# A nanobody on the helices of a CARD domain

The starting design is a 121-residue nanobody that rests its CDR2 and CDR3 loops against a mostly helical surface of a CARD domain-containing protein from Euacanthomorphacea.

Target sequence: LSCSPGTLNKHFVDKHRTALIQRVSTVPSLLDELLVRGVIKQEGYNTVMAQATSQAMMRELYKGPLNACGSSGKDIFYEILEELEPFLISDLKKL

Starting nanobody: EVQLVESGGGLVQAGGFLRLSCELRGSSIDGYIMAWFRQAPGKEREFVAGMLDTALYAEFVKGRFTISRDNAKSTVYLQMSSLKPEDTAIYFCADRLTRLYITDPSRYKWWGRGTQVTVSS

The two are predicted to dock like this:
């Protein structure tokens, strides 16, 4: 790809994807909020909810719904995470 | 000054339908999640449906109920169809004060007095 790498910055939730997958535990509440705010659709919600562990849910969330959403959807995701997991988000901001 | 006023409950035969309404007085519902909870005798309040931009339903609803809102009237509705005797309960409208935990009744500050729904077999 011939992108301009010097001007591209990853969104916070993409930069910290691995840590968020490993450490977020309140995934059902996160999905409820993403659904009612229109960030993810019902099909994506159902698919993620069907996964057996928090890590599997988070991986599926990133693979499908979050991969398809724009920067504004990721902003909403970050805001929800900040409220659900304030200490996790605070720790990640220090990195 | 903030009041939630439910209406539309009643006695109905199994397989029937009801439409519940809940008007918020003293504030706007715009931008806030509005929810319906229910409480059967001897049970705790349980989430039925909630709505902001889109709707979230409890698993037991299975497509039988539809929540909707009219922001201009500060009113939220619950259209109930295919009613079953196990749907018998007092239905409460609630307005969420916080942004999170949509299904948790302890996160709602304003509650209506409830409207009785009784489904006979």

Residues are numbered sequentially along each chain, without an antibody numbering scheme. All the structures and binding effects described here are computed, and none has been measured.

In CDR2, the binder's Asp53 and Thr54 form backbone-to-backbone hydrogen bonds with target Val36, while binder Leu52 leans on the same valine. In CDR3, Leu100, Tyr101 and Ile102 cover a patch that includes target Ser29, Asp32, Glu33 and Leu84, and binder Arg99 forms a salt bridge with target Glu83. Each mutant is made from the best design so far and compared with it.

## In and around the CDR3 patch

Changing binder arginine 96 to phenylalanine gives a far poorer predicted binder. Arg96 has no steady contact with the target in the starting design, yet the mutant cannot be placed with confidence. The contacts do not explain this, though a positive charge may be useful near such an acidic surface.

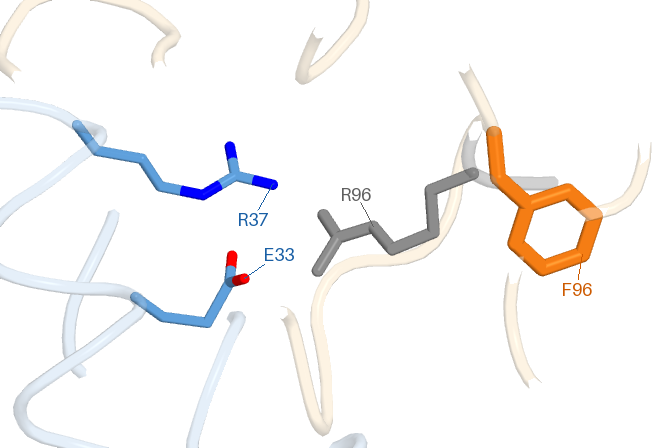
Arginine 96 to phenylalanine, with the old side chain in gray, the new one in orange, and target Glu33 and Arg37 in blue. Each close-up shows one of several predicted models, with close polar atoms joined by dashes; the text counts only contacts that most of the models share.

With binder tyrosine 101 changed to phenylalanine, predicted affinity is much lower. Tyr101 lies against target Ser29 and Leu84, and removing just its hydroxyl leaves the binding mode uncertain. The ring's polar tip may matter, although it makes no identified hydrogen bond to the target.

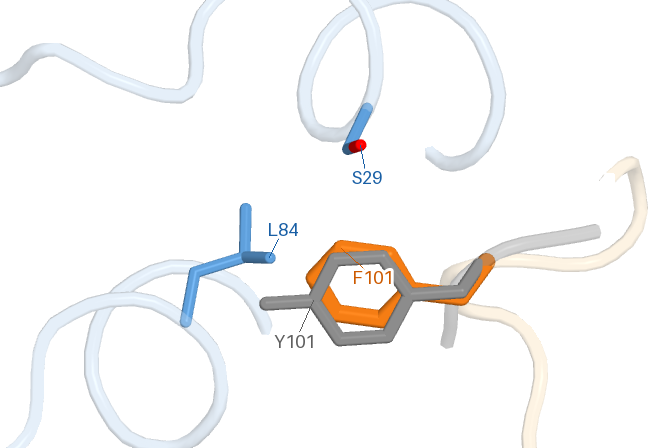
Tyrosine 101 to phenylalanine, overlaid on the earlier pose beside target Ser29 and Leu84.

## CDR2 along the Val36 helix

The mutation of binder threonine 54 to phenylalanine ranks far worse. Thr54 hydrogen-bonds to the backbone of target Leu35 and Val36, and no reliable complex emerges for the mutant. A rigid ring may be hard to accommodate where the two backbones come so close.

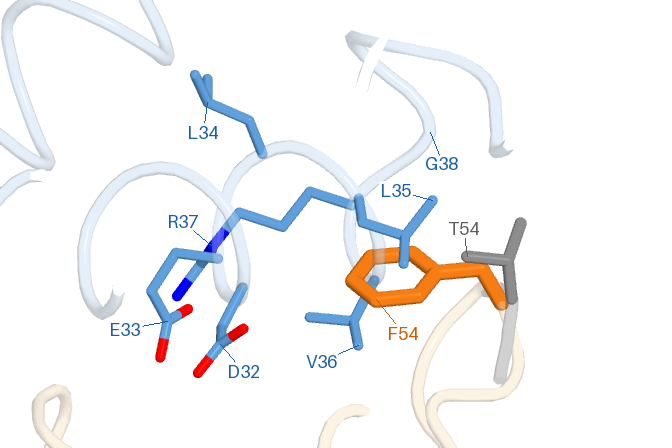
Threonine 54 to phenylalanine, overlaid on the earlier pose along target Asp32 through Gly38.

Two binder mutations together, threonine 54 to tyrosine and leucine 100 to histidine, are strongly disfavored by the calculation. One puts a ring at the hydrogen-bonding position, and the other makes the side chain against target Glu33, Glu83 and Leu84 more polar. Either could be why the nanobody no longer docks convincingly.

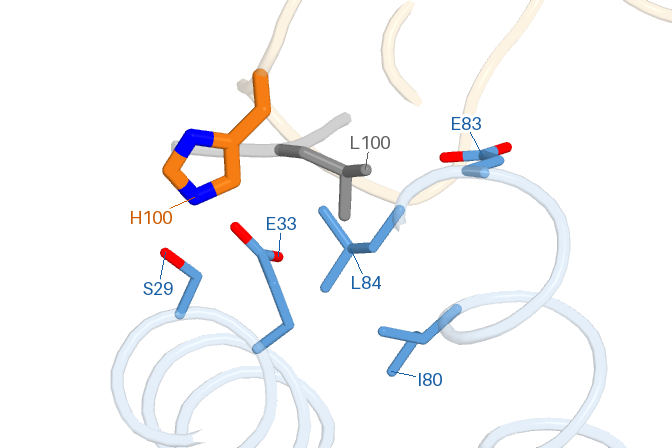
Leucine 100 to histidine among target Glu33, Ile80, Glu83 and Leu84.

A binder carrying aspartate 53 to threonine and tryptophan 110 to tyrosine is predicted to bind far worse. Asp53 bonds to the backbone of target Val36 and rests against Arg37, whereas Trp110 in CDR3 has no lasting target contact. Losing a negative charge beside that arginine is a plausible cost, but the mutant's placement is uncertain and the two effects cannot be separated.

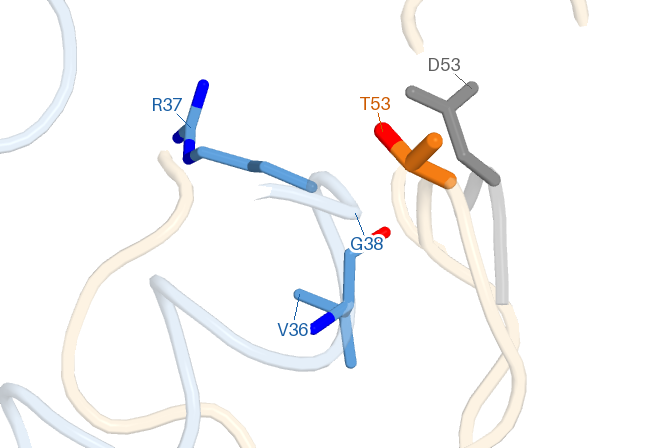
Aspartate 53 to threonine, overlaid on the earlier pose near target Val36, Arg37 and Gly38.

Switching binder leucine 56 to isoleucine lowers predicted affinity sharply. Leu56 sits against target Asp32, and its isomer yields no dependable pose. Since the two are equal in size and similarly hydrophobic, shape is the likely issue: isoleucine branches closer to the backbone.

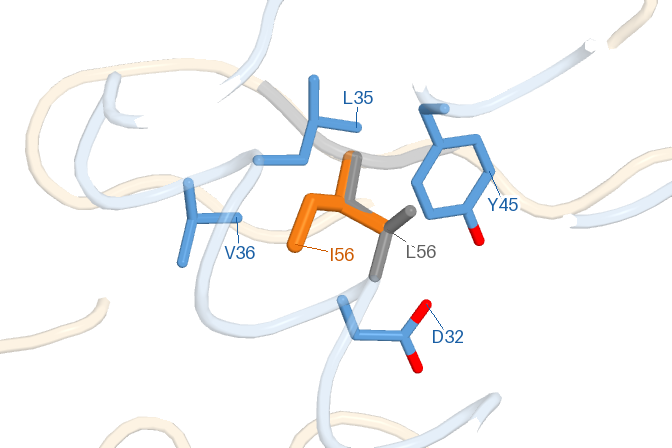
Leucine 56 to isoleucine, overlaid on the earlier pose by target Asp32, Leu35 and Tyr45.

Pairing alanine 55 to glutamine with tyrosine 101 to histidine makes the nanobody a much poorer predicted binder. Ala55 only grazes target Leu35 and Gln42, while Tyr101 lies on Ser29 and Leu84. With no trustworthy model of the new complex, the cause could be the longer side chain at 55, the smaller ring at 101, or both.

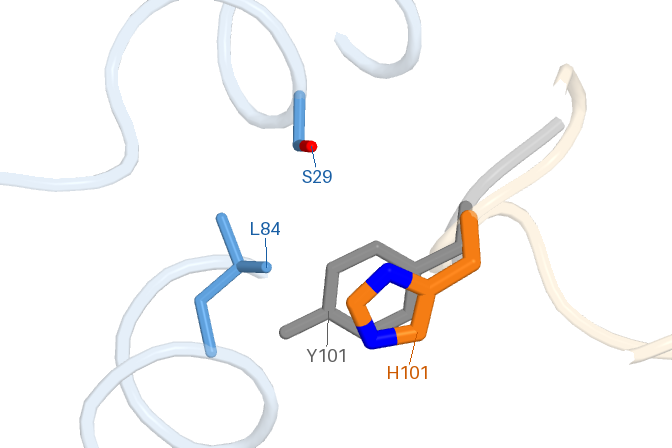
Tyrosine 101 to histidine, overlaid on the earlier pose beside target Ser29 and Leu84.

## Binder Leu100 between the helices

When binder leucine 100 goes to arginine, the design ranks far worse. Leu100 nestles among target Glu33, Glu83 and Leu84, so a positive charge might seem attractive, but the mutant finds no well-defined position. The site probably suits compact nonpolar packing, which the carbon stems of glutamates can also provide.

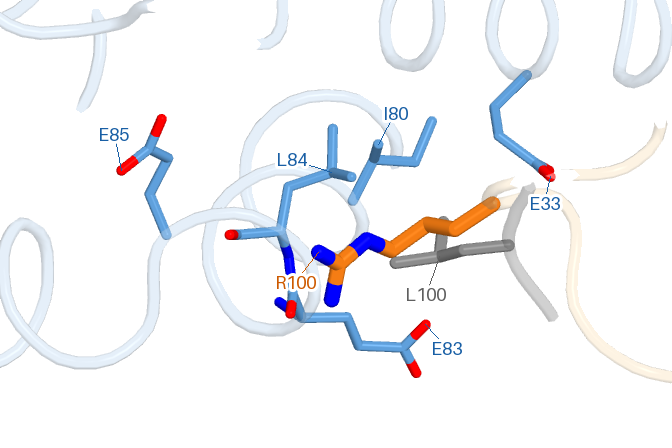
Leucine 100 to arginine, overlaid on the earlier pose among target Glu33, Glu83 and Leu84.

Combining aspartate 53 to threonine with leucine 100 to tyrosine in the binder gives much lower predicted affinity. This alters both the contact with target Arg37 and the packing around Leu84, and the resulting arrangement is unclear. Neither mutation is tested alone, so neither can take the blame.

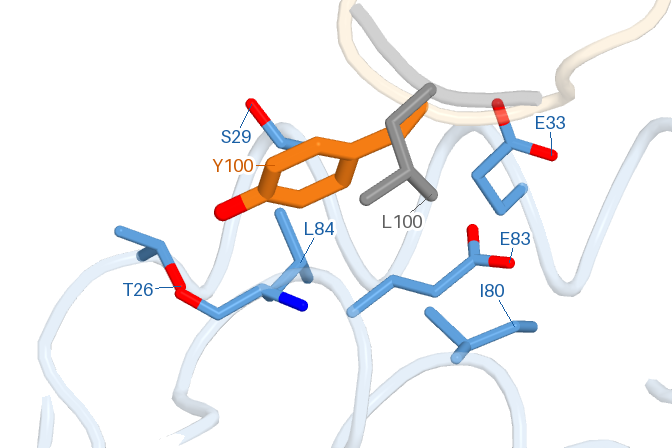
Leucine 100 to tyrosine, overlaid on the earlier pose near target Glu33, Ile80, Glu83 and Leu84.

## Around target Glu33 and Val36

The binder mutant with leucine 56 to phenylalanine and isoleucine 102 to leucine is heavily disfavored by the calculation. Both original residues touch target Asp32, and Ile102 also meets Glu33 and Val36. The replacements are still hydrophobic but give no convincing fit, which suggests that shape matters at one or both positions.

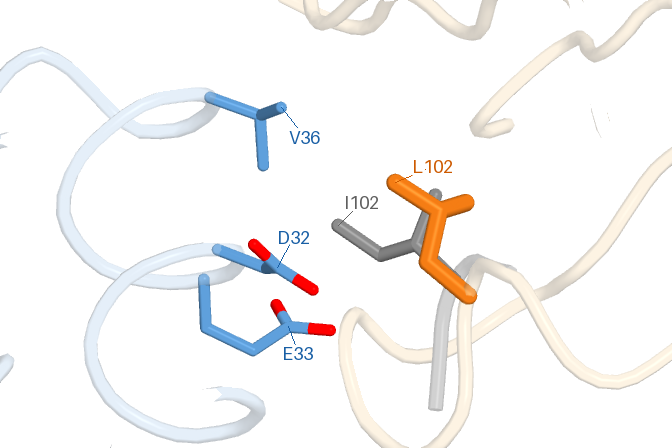
Isoleucine 102 to leucine, overlaid on the earlier pose against target Asp32, Glu33 and Val36.

With isoleucine 33 changed to arginine and isoleucine 102 to tyrosine, the nanobody is predicted to bind much worse. Ile33, in CDR1, just brushes target Glu33 and Val36, both of which Ile102 also contacts. Two larger side chains may crowd this spot, though the modelled complex is too uncertain to show it.

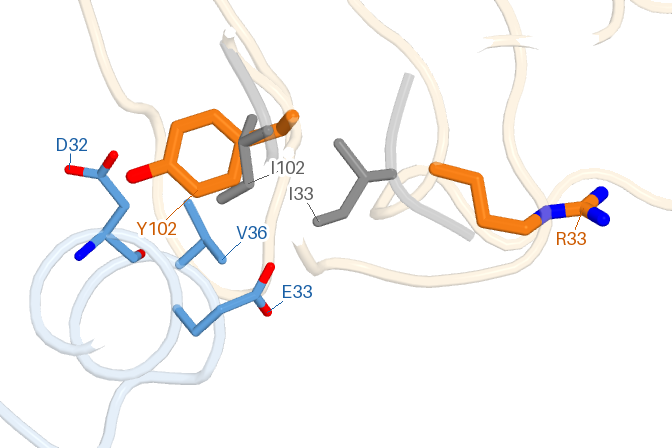
Isoleucine 102 to tyrosine and isoleucine 33 to arginine, overlaid on the earlier pose by target Asp32, Glu33 and Val36.

Binder isoleucine 33 to histidine, again with isoleucine 102 to tyrosine, also ranks far worse. No reliable contacts replace the original ones around target Val36. The shared tyrosine is a reasonable suspect, but both mutants also put a polar residue at position 33. The starting design is still the best design so far.

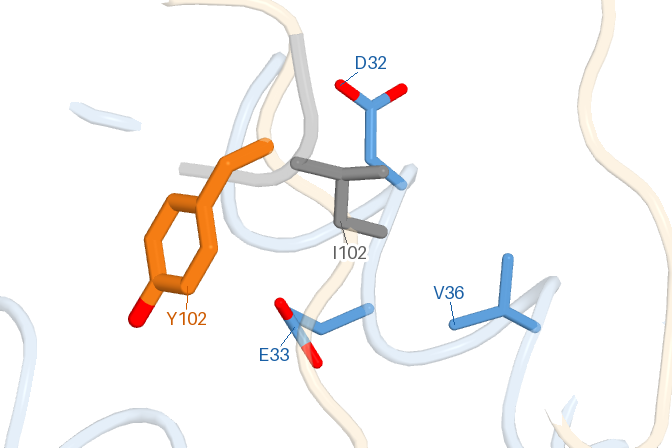
Isoleucine 102 to tyrosine, overlaid on the earlier pose with target Asp32, Glu33 and Val36.

Changing isoleucine 33 to leucine and arginine 99 to lysine makes the nanobody a far better predicted binder. Leu33 settles against target Val36, which isoleucine only brushed. Lys99 still touches target Glu83, but it lacks arginine's salt bridge and lies near the positive charge of target Arg37. Better hydrophobic contact with Val36 looks the likelier source of the gain, although neither mutation is isolated. Both are carried forward in the new best design so far.

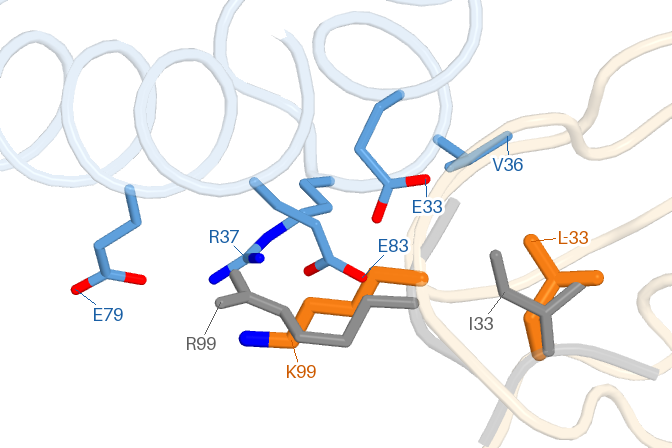
Arginine 99 to lysine and isoleucine 33 to leucine, with target Glu33, Val36, Arg37 and Glu83.

## CDR2 at the end of the helix

On this background, binder threonine 54 to leucine gives higher predicted affinity. Leucine gives up threonine's hydrogen bond to target Leu35, keeps the backbone bond to Val36, and fits against Leu35, Gly38 and Lys41, where the helix runs into a loop. The added packing apparently outweighs the lost bond. Leucine may fit where rings do not, though those were tried in the starting design. Leu54 joins Leu33 and Lys99 in the best design so far.

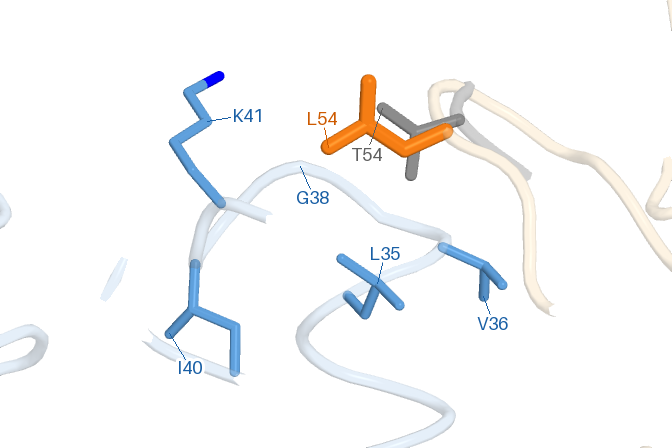
Threonine 54 to leucine beside target Leu35, Val36, Gly38 and Lys41.

Returning binder leucine 54 to threonine while changing tyrosine 101 to isoleucine ranks worse. Thr54 regains its hydrogen bond to target Leu35 but loses leucine's packing, and Ile101 only skims target Ser29 and Leu84. Undoing the previous gain could account for the drop, so the cost of the thinner contact at 101 is unclear. Leu54 and Tyr101 stay.

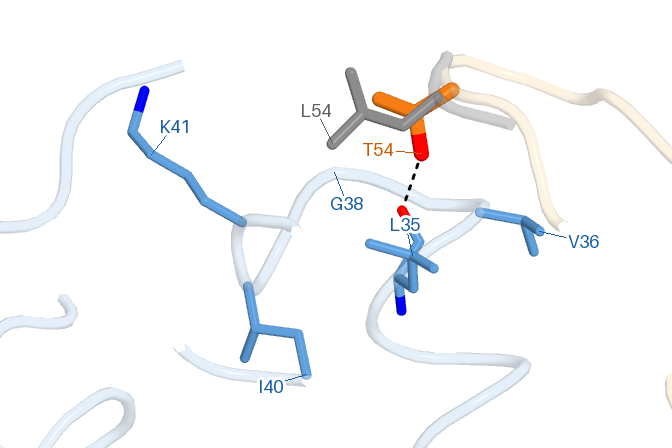
Leucine 54 to threonine beside target Leu35, Val36, Gly38 and Lys41.

Mutating binder leucine 56 to aspartate leaves predicted affinity far lower. In the best design so far, Leu56 contacts target Asp32, Leu35 and Tyr45, while the mutant has no clear docking position. Aspartate would remove nonpolar surface and bring a negative charge next to Asp32, both probably unfavorable.

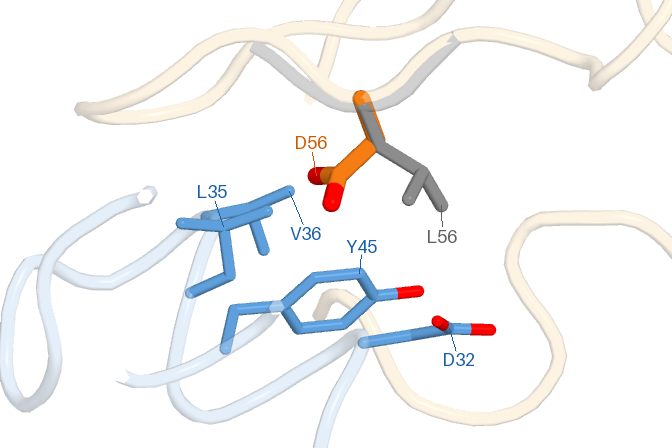
Leucine 56 to aspartate, overlaid on the earlier pose by target Asp32, Leu35 and Tyr45.

Binder aspartate 53 to glycine is strongly disfavored by the calculation. Glycine could in principle keep the backbone bond to target Val36, but this mutant cannot be positioned reliably. It has no side chain to set against target Arg37, and its flexibility may loosen CDR2.

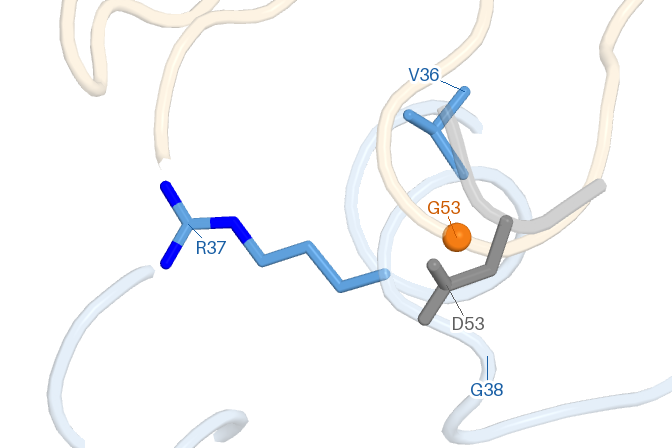
Aspartate 53 to glycine near target Val36, Arg37 and Gly38.

## CDR3 beside target Leu84

With leucine 100 changed to phenylalanine, the nanobody is predicted to bind worse. The ring keeps contact with target Glu33 and Glu83 and reaches Ile80, but loses Leu84. That trade suggests that leucine's shape matters as well as its hydrophobicity, and the mutation is not kept.

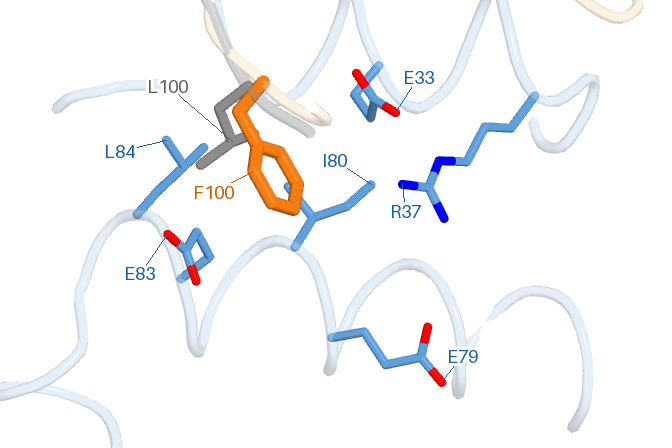
Leucine 100 to phenylalanine among target Glu33, Ile80, Glu83 and Leu84.

## The whole interface

The best design overall carries isoleucine 33 to leucine, threonine 54 to leucine and arginine 99 to lysine. It ranks far better than the start, and its interface is predicted with moderate confidence.

Final nanobody: EVQLVESGGGLVQAGGFLRLSCELRGSSIDGYLMAWFRQAPGKEREFVAGMLDLALYAEFVKGRFTISRDNAKSTVYLQMSSLKPEDTAIYFCADRLTKLYITDPSRYKWWGRGTQVTVSS

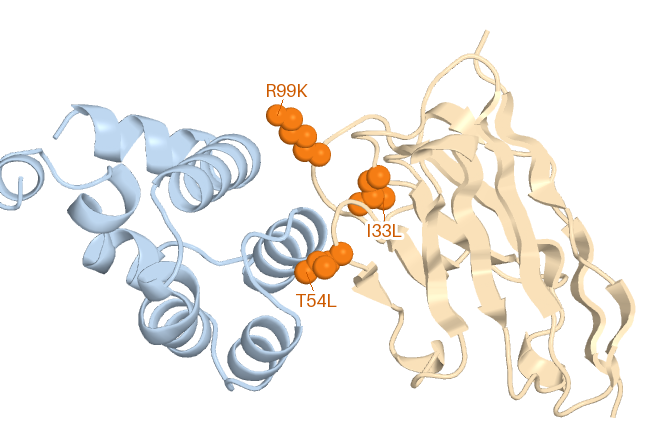
The final complex, with the target in pale blue, the binder in pale orange and the side chains that differ from the start as orange spheres.

The predictions favor a binder that surrounds target Val36 with aliphatic side chains, here Leu33, Leu52 and Ile102, while positions 53 and 54 hydrogen-bond to its backbone. Along CDR2, they prefer aspartate at 53 beside target Arg37, leucine at 54 against the end of the helix, and leucine at 56 against target Asp32, Leu35 and Tyr45.

In CDR3, they favor leucine at 100 and tyrosine at 101, both touching target Leu84, and arginine at 96, which forms a salt bridge with target Glu33 in the final model. Lysine at 99 belongs to the favored design, but its own contribution is unknown.

The calculations argue against aromatic rings at binder positions 54, 96 and 100, arginine at 100, aspartate at 56 and glycine at 53. Even conservative changes, such as isoleucine at 56 or phenylalanine at 101, can carry a large predicted cost. For all the acidic residues on this surface, the predictions mostly favor closely fitting nonpolar side chains around a short stretch of backbone hydrogen bonds.